The target is an ENTH domain-containing protein from Euteleostomi.

Target sequence: MSGQTLTDRIAAAQYQLTGSDMARAVCKATTHEVMAPKKKHLEYLVSATNTTNVNIPQMADTLFERATNASWVVVFKALVTTHHMCVHGNEAMTCLHSSDGTDDT

Starting minibinder: SSNMTRRERLEVILKSAKENLAKAEALLDKIFYRMIILMTEAALKGEASLVEMAKILEEGKKFFAPGSRLRRIAEDFIEFLNELIEEERNQ

A model of the two together, with the target as the first chain:
């Protein structure tokens, strides 16, 4: 429980009810805990994008949902997580990159 | 007074980030500008430690690709935060 809030646990439980381990990993990577996303969650998410049956649209929706949080910590961790997925994840994640021609790839 | 330059600089950053968020089309850009808005607002209100912000950005920027726009901007914001931290210590 260290560093996680009740809100983080509720969000993770809601995604557990949908049966998506990927959405849960997104929530765990983007907690209110004042630290960078844990490496194990980022590694899981990258690996998940390269397996069969991955739901990229659901992952993107979950990341966006975390990015609407009122806490800058959660939003920053969502940014780090989204960027990491765009760089290291499956090519389907490229739709999350900036459309203005920046060199974030 | 001693905070006028700091506050004015943060307010310029805040205004720019809000304008850029309104124009942003890509998901990464939207998340980025929202983050800047929230961090800047917290700093303006004194609701967040500048040292803690800089620490998180230092740790998190390592996940941005070297030379990427996001990494460069994170490094610039960290430098700005460190300047504000030093101003507070010298007051």
């Amino acid at each position: 429980m260290s560093g996680q809030t009740l809100t983080d646990r509720i969000a993770a439980a809601q995604y557990q009810l949908t049966g998506s381990d990927m959405a849960r990993a997104v929530c765990k990577a983007t907690t209110h805990e004042v630290m960078a996303p844990k490496k194990k969650h980022l590694e899981y998410l990258v690996s998940a994008t390269n397996t069969t049956n991955v739901n990229i649209p659901q992952m993107a929706d979950t990341l966006f949902e975390r990015a609407t949080n009122a806490s800058w910590v959660v939003v920053f961790k969502a940014l780090v997580t989204t960027h990491h997925m765009c760089v290291h994840g499956n090519e389907a994640m490229t739709c999350l990159h900036s459309s203005d021609g920046t060199d974030d790839t | 007074s001693s905070n006028m330059t700091r506050r004015e600089r943060l307010e310029v950053i805040l205004k720019s980030a809000k304008e850029n968020l309104a124009k942003a089309e890509a998901l990464l850009d939207k998340i980025f500008y929202r983050m800047i808005i929230l961090m800047t607002e917290a700093a303006l209100k004194g609701e967040a430690s500048l040292v803690e912000m800089a620490k998180i950005l230092e740790e998190g920027k390592k996940f941005f690709a070297p030379g990427s726009r996001l990494r460069r901007i994170a490094e610039d914001f960290i430098e700005f935060l460190n300047e504000l931290i030093e101003e507070e210590r010298n007051q």

All structures and binding effects here are computer predictions, not measurements.

## Design 1

Q: What does p.Leu28Met/p.Arg34Lys do in the binder's helix 2?

A: Predicted binding is about unchanged. Met28 still lies against target Thr82 and His83, trading Leu96 and His97 for Leu79. Arg34 hydrogen-bonds to the target backbone at Ala67, Thr68 and Asn69, whereas Lys34 keeps only the Ala67 bond. Both substitutions conserve the side chain's character, which may explain the tolerance. The start remains the running best.

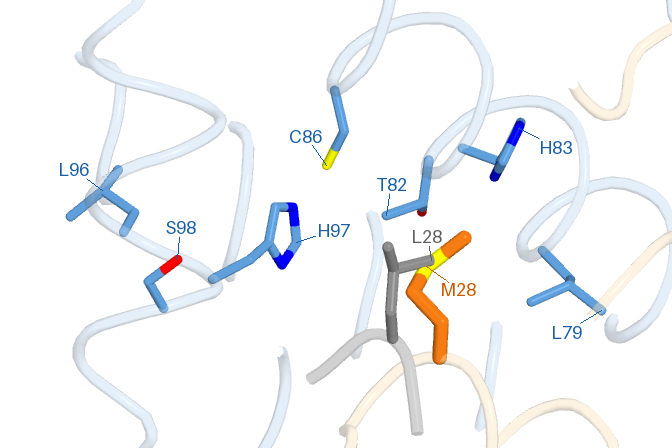
Binder p.Leu28Met near target Thr82 and His83, with the old side chain gray, the new one orange and target residues blue. In every panel, a dashed line is a polar contact in that particular model; only those that persist from model to model count as bonds in the text.

## Design 2

Q: How does p.Leu28Gln/p.Met39Tyr, in the same helix, fare?

A: It scores below the running best. Gln28 hydrogen-bonds to target His83 but loses leucine's contacts with Leu96 and His97. Tyr39 meets target Trp72, as methionine does. Lost packing or the bulkier ring could be responsible.

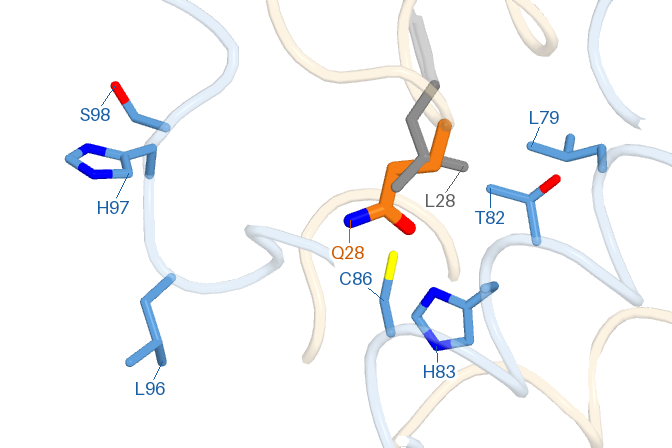
Binder p.Leu28Gln near target Thr82, His83 and Leu96.

## Design 3

Q: What follows from p.Phe32Val/p.Met39Lys, also in helix 2?

A: The pair is predicted to weaken binding. In the running best, Phe32 rests on target Leu79 and Met39 on target Trp72. Shrinking one and charging the other plausibly disrupts hydrophobic packing, but the new complex is too uncertain for its contacts to be read.

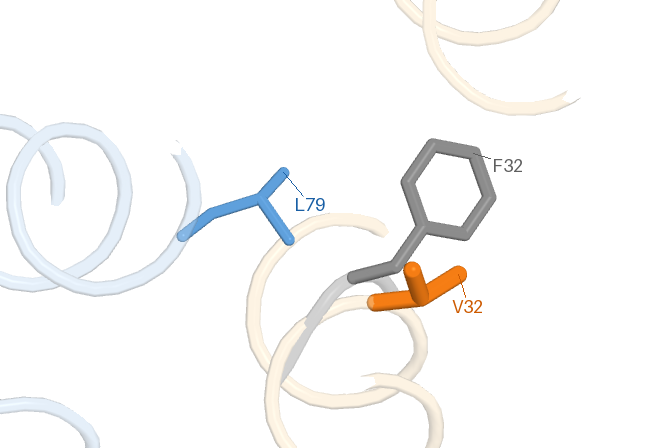
Binder p.Phe32Val beside target Leu79.

## Design 4

Q: Does p.Glu59Asp, in the binder's helix 3, matter?

A: It scores level with the running best. Glu59 only grazes target Ala36, and the shorter Asp59 has no consistent partner. The charge is preserved and little contact is at stake.

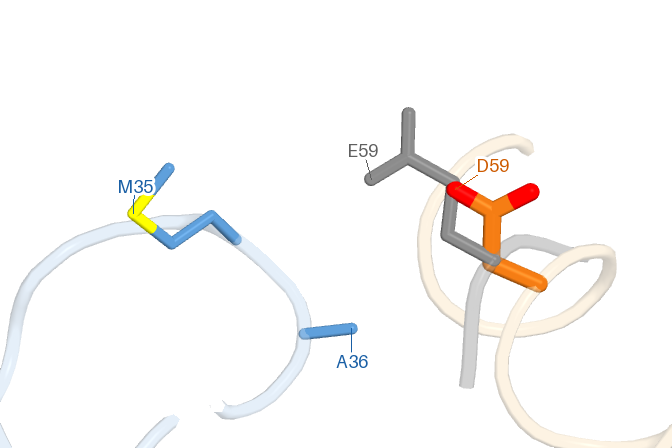
Binder p.Glu59Asp near target Met35 and Ala36.

## Design 5

Q: What about p.Leu57Phe/p.Leu70Phe, in helices 3 and 4?

A: Predicted binding hardly moves. Phe57 loses leucine's contact with target Phe76. Leu70 sits against target His83, while Phe70 merely brushes it and Leu79. Binder Phe63 gains target Ala36, but the larger rings bring no net benefit.

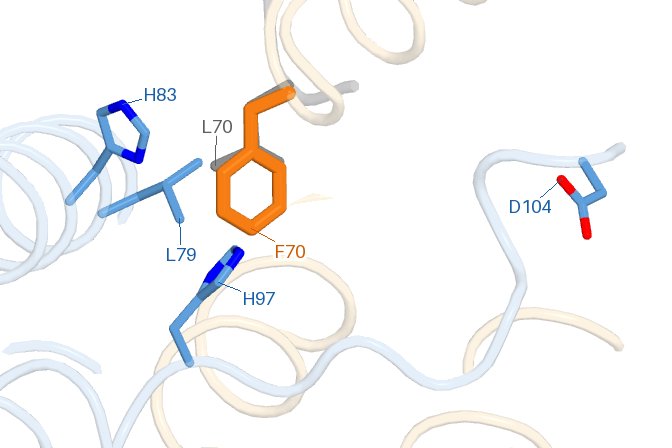
Binder p.Leu70Phe near target Leu79 and His83.

## Design 6

Q: How does the binder respond to p.Arg69Tyr in helix 4?

A: The design scores about the same as the running best. Neither side chain holds a stable contact with the target here, which probably explains why an aromatic ring can replace the charge.

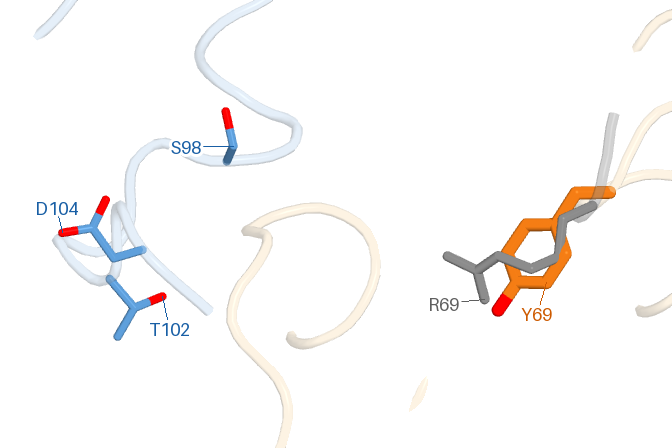
Binder p.Arg69Tyr near target Ser98, Thr102 and Asp104.

## Design 7

Q: What comes of p.Ala65Leu/p.Leu70Ile, in helix 4 and the loop before it?

A: This design is predicted to bind more tightly and becomes the running best. Ala65 only skims target His83, whereas Leu65 hydrogen-bonds to it through the backbone and reaches target Val87. Ile70 gives up His83 for a light touch on target Leu79, and binder Phe63 gains target Lys39. Leucine's longer hydrophobic reach is a plausible cause, though neither substitution is tested alone. Both are carried forward.

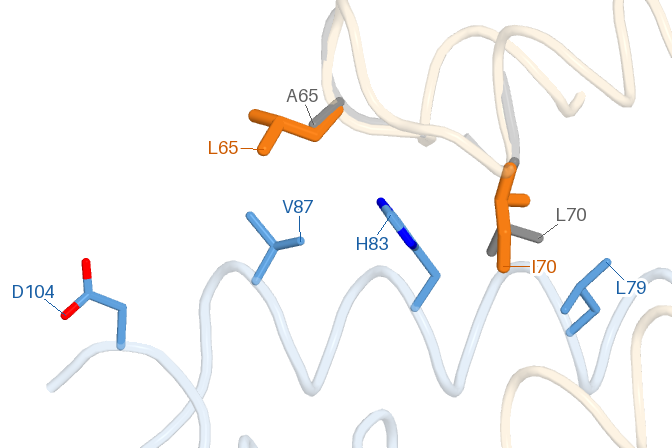
Binder p.Ala65Leu/p.Leu70Ile near target Leu79, His83 and Val87.

## Design 8

Q: What happens with p.Gly60Arg in helix 3?

A: It is predicted to bind more weakly than the running best. Gly60 lies just within reach of target Ala36, Phe76 and Val80. Arg60 presses against Phe76, but binder Glu52, Ile56 and Phe63 lose target Val34, Met35 and Lys39, respectively. A long side chain may wedge the surfaces apart.

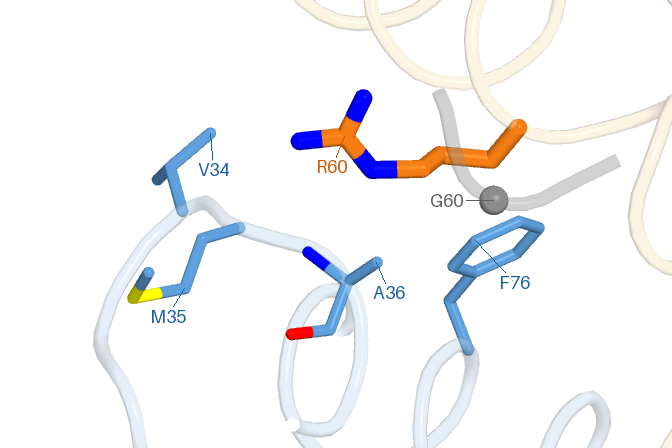
Binder p.Gly60Arg near target Ala36 and Phe76.

## Design 9

Q: And p.Glu59Ile, one position earlier?

A: This substitution is predicted to weaken binding. Ile59 loses glutamate's faint contact with target Ala36, while binder Ile56 and Phe63 lose target Met35 and Lys39. Since aspartate is tolerated, the position may prefer an acidic or polar residue, though its own contacts explain little.

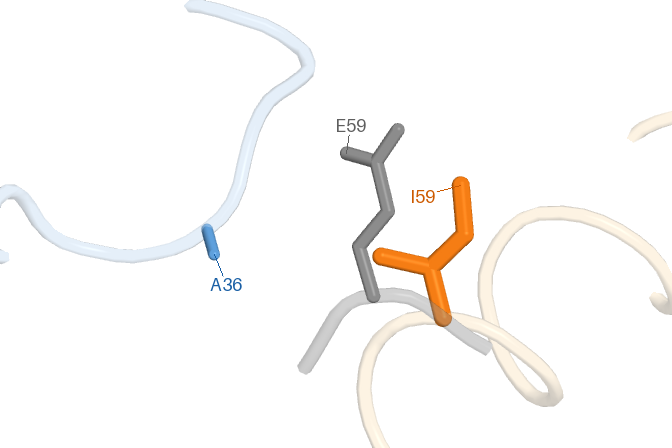
Binder p.Glu59Ile beside target Ala36.

## Design 10

Q: How does p.Gly60Leu compare with the running best?

A: It scores below it. Leu60 meets target Phe76, but binder Glu52 and Ile56 again lose target Val34 and Met35, and binder Arg34 loses its hydrogen bond to target Asn69. Charged and hydrophobic replacements both fare worse than glycine, suggesting a shortage of room.

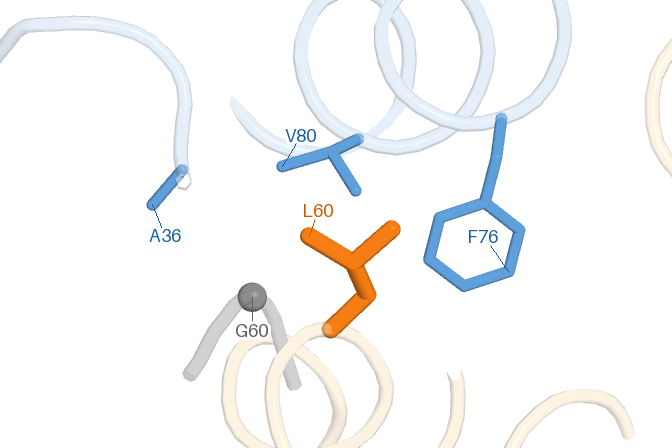
Binder p.Gly60Leu near target Ala36, Phe76 and Val80.

## Design 11

Q: What is the effect of p.Ala26Asp/p.Phe64Val, both in binder loops?

A: The design is predicted to bind more weakly. Position 26 shifts its contact from target Ser98 to His97. Phe64 spans target Phe76, Leu79, Val80 and His83, while Val64 reaches only His83. Uncovering that hydrophobic patch is the likelier cost, although the aspartate may contribute.

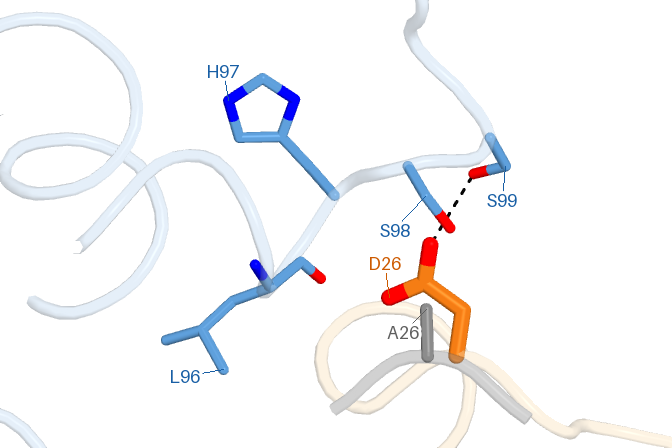
Binder p.Ala26Asp near target His97 and Ser98.

## Design 12

Q: Does p.Ile56Leu, in helix 3, make a difference?

A: Predicted binding stays much the same. Both isomers nestle among target Val34, Met35, Trp72 and Phe76, so this hydrophobic site appears to accept either shape.

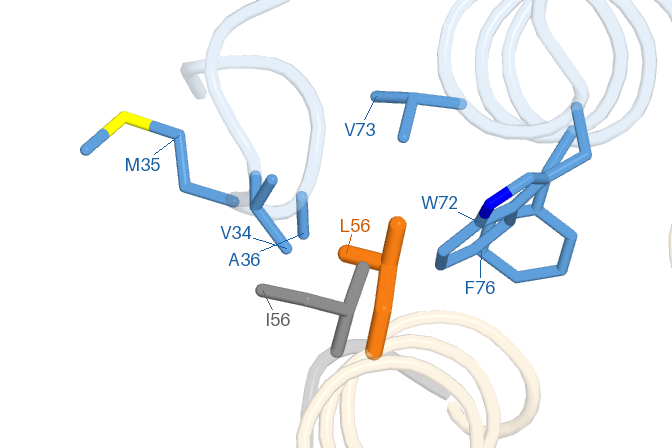
Binder p.Ile56Leu among target Val34, Met35, Trp72 and Phe76.

## Design 13

Q: Where does p.Leu28Asp/p.Ile56Ala, in helices 2 and 3, land?

A: It scores about even with the running best, which stays in place. Asp28 gives up leucine's contacts with target Thr82 and Leu96 but hydrogen-bonds to His83, His97 and the Ser98 backbone. Ala56 keeps target Trp72 and Phe76 while losing Val34 and Met35. New polar bonds may offset lost packing, or both substitutions may be nearly neutral.

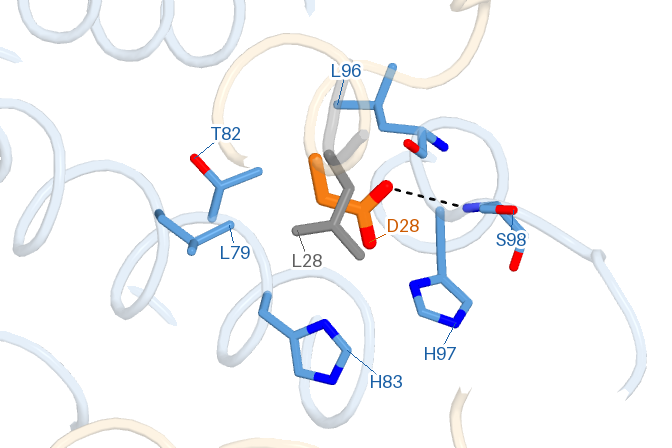
Binder p.Leu28Asp near target His83, His97 and Ser98.

## Design 14

Q: What does p.Leu38Phe do in helix 2?

A: It is predicted to weaken binding. Leu38 fits against target Trp72 and Val75, while Phe38 leaves Val75 and meets Ala70, Ser71 and Trp72. Binder Arg34 loses its hydrogen bonds to the target backbone at Thr68 and Asn69, so the ring may disturb the fit along this loop.

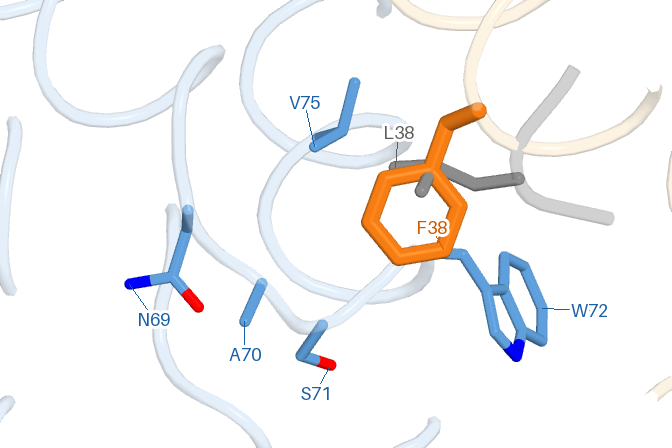
Binder p.Leu38Phe near target Ala70, Ser71, Trp72 and Val75.

## Design 15

Q: How does p.Leu28Tyr/p.Met35Arg, again in helix 2, turn out?

A: It scores far below the running best. There, Leu28 contacts target Thr82, His83 and His97, and Met35 covers target Val75, Phe76 and Leu79. Burying a charge on that nonpolar surface would be costly, and tyrosine could add crowding. With no reliable model of the new complex, both explanations are tentative.

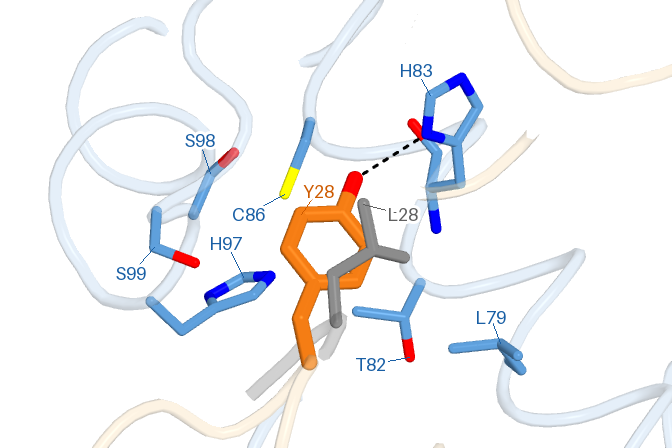
Binder p.Leu28Tyr near target Thr82, His83 and His97.

## Design 16

Q: What results from p.Ile56Val in helix 3?

A: It is predicted to strengthen binding and joins the running best. Val56 keeps isoleucine's partners, target Val34, Met35, Trp72 and Phe76, while binder Leu27 loses target Leu96. These contacts do not explain the gain. Valine may fit more comfortably than isoleucine or leucine while still reaching residues that alanine misses.

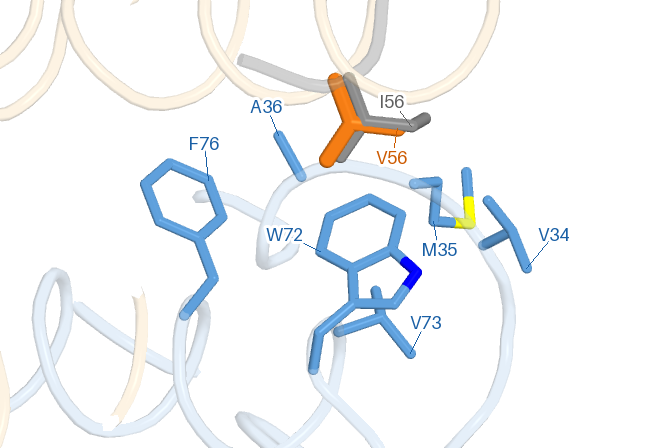
Binder p.Ile56Val among target Val34, Met35, Trp72 and Phe76.

## Design 17

Q: What about p.Glu25Lys/p.Leu28Glu, in helix 2 and the preceding loop?

A: The pair is predicted to bind more weakly. Position 25 has no lasting target contact either way. Glu28 loses leucine's contact with target Leu79 but hydrogen-bonds to His83, His97 and, through the backbone, Leu96. Those bonds may not repay the cost of taking a charge out of water, though the charge reversal at 25 could also matter.

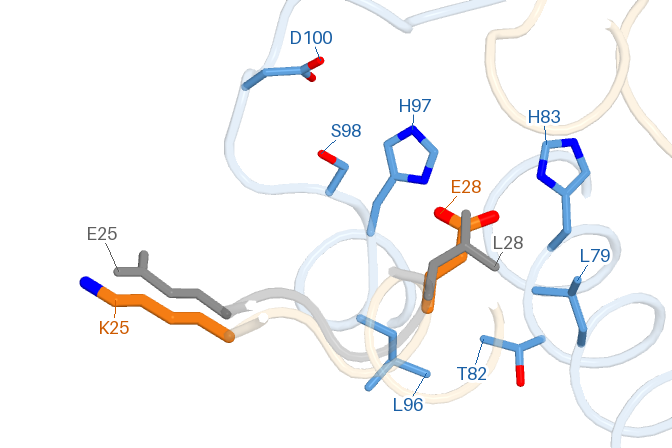
Binder p.Glu25Lys/p.Leu28Glu near target Leu79, His83 and His97.

## What the predictions favor

The best design overall is design 16, which carries p.Ile56Val/p.Ala65Leu/p.Leu70Ile. It has a confidently modelled interface and is predicted to bind far more tightly than the start.

Final sequence: SSNMTRRERLEVILKSAKENLAKAEALLDKIFYRMIILMTEAALKGEASLVEMAKVLEEGKKFFLPGSRIRRIAEDFIEFLNELIEEERNQ

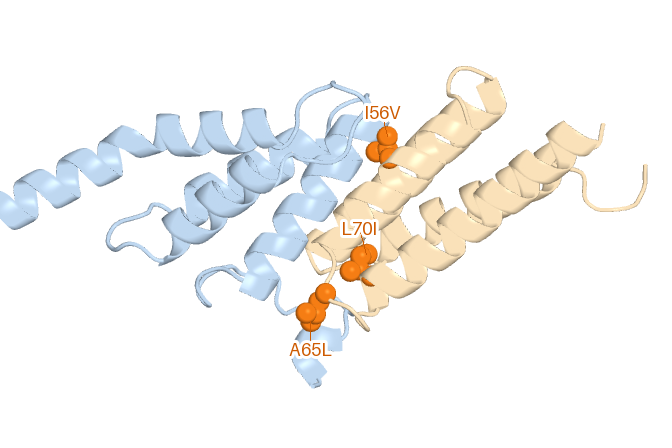
The final complex, with the target pale blue, the binder pale orange and side chains that differ from the start as orange spheres.

The predictions favor hydrophobic cover over target Trp72, Val75, Phe76, Leu79 and Val80, supplied by binder Ile31, Phe32, Met35, Leu38, Met39, Phe63 and Phe64. They prefer valine at binder position 56, glycine at 60 and Leu65 paired with Ile70, which extends contact to target Val87. Binder Arg34 hydrogen-bonds to the target backbone from Ala67 to Asn69, although lysine appears tolerated. An acidic residue suits binder position 59, and no design that replaces Leu28 scores above the running best, even with added hydrogen bonds.

The predictions argue against bulky side chains at binder position 60, phenylalanine at 38 and isoleucine at 59. Less certainly, since the evidence comes from paired substitutions, they also discourage shrinking Phe32 or Phe64 and placing a positive charge at 35 or 39.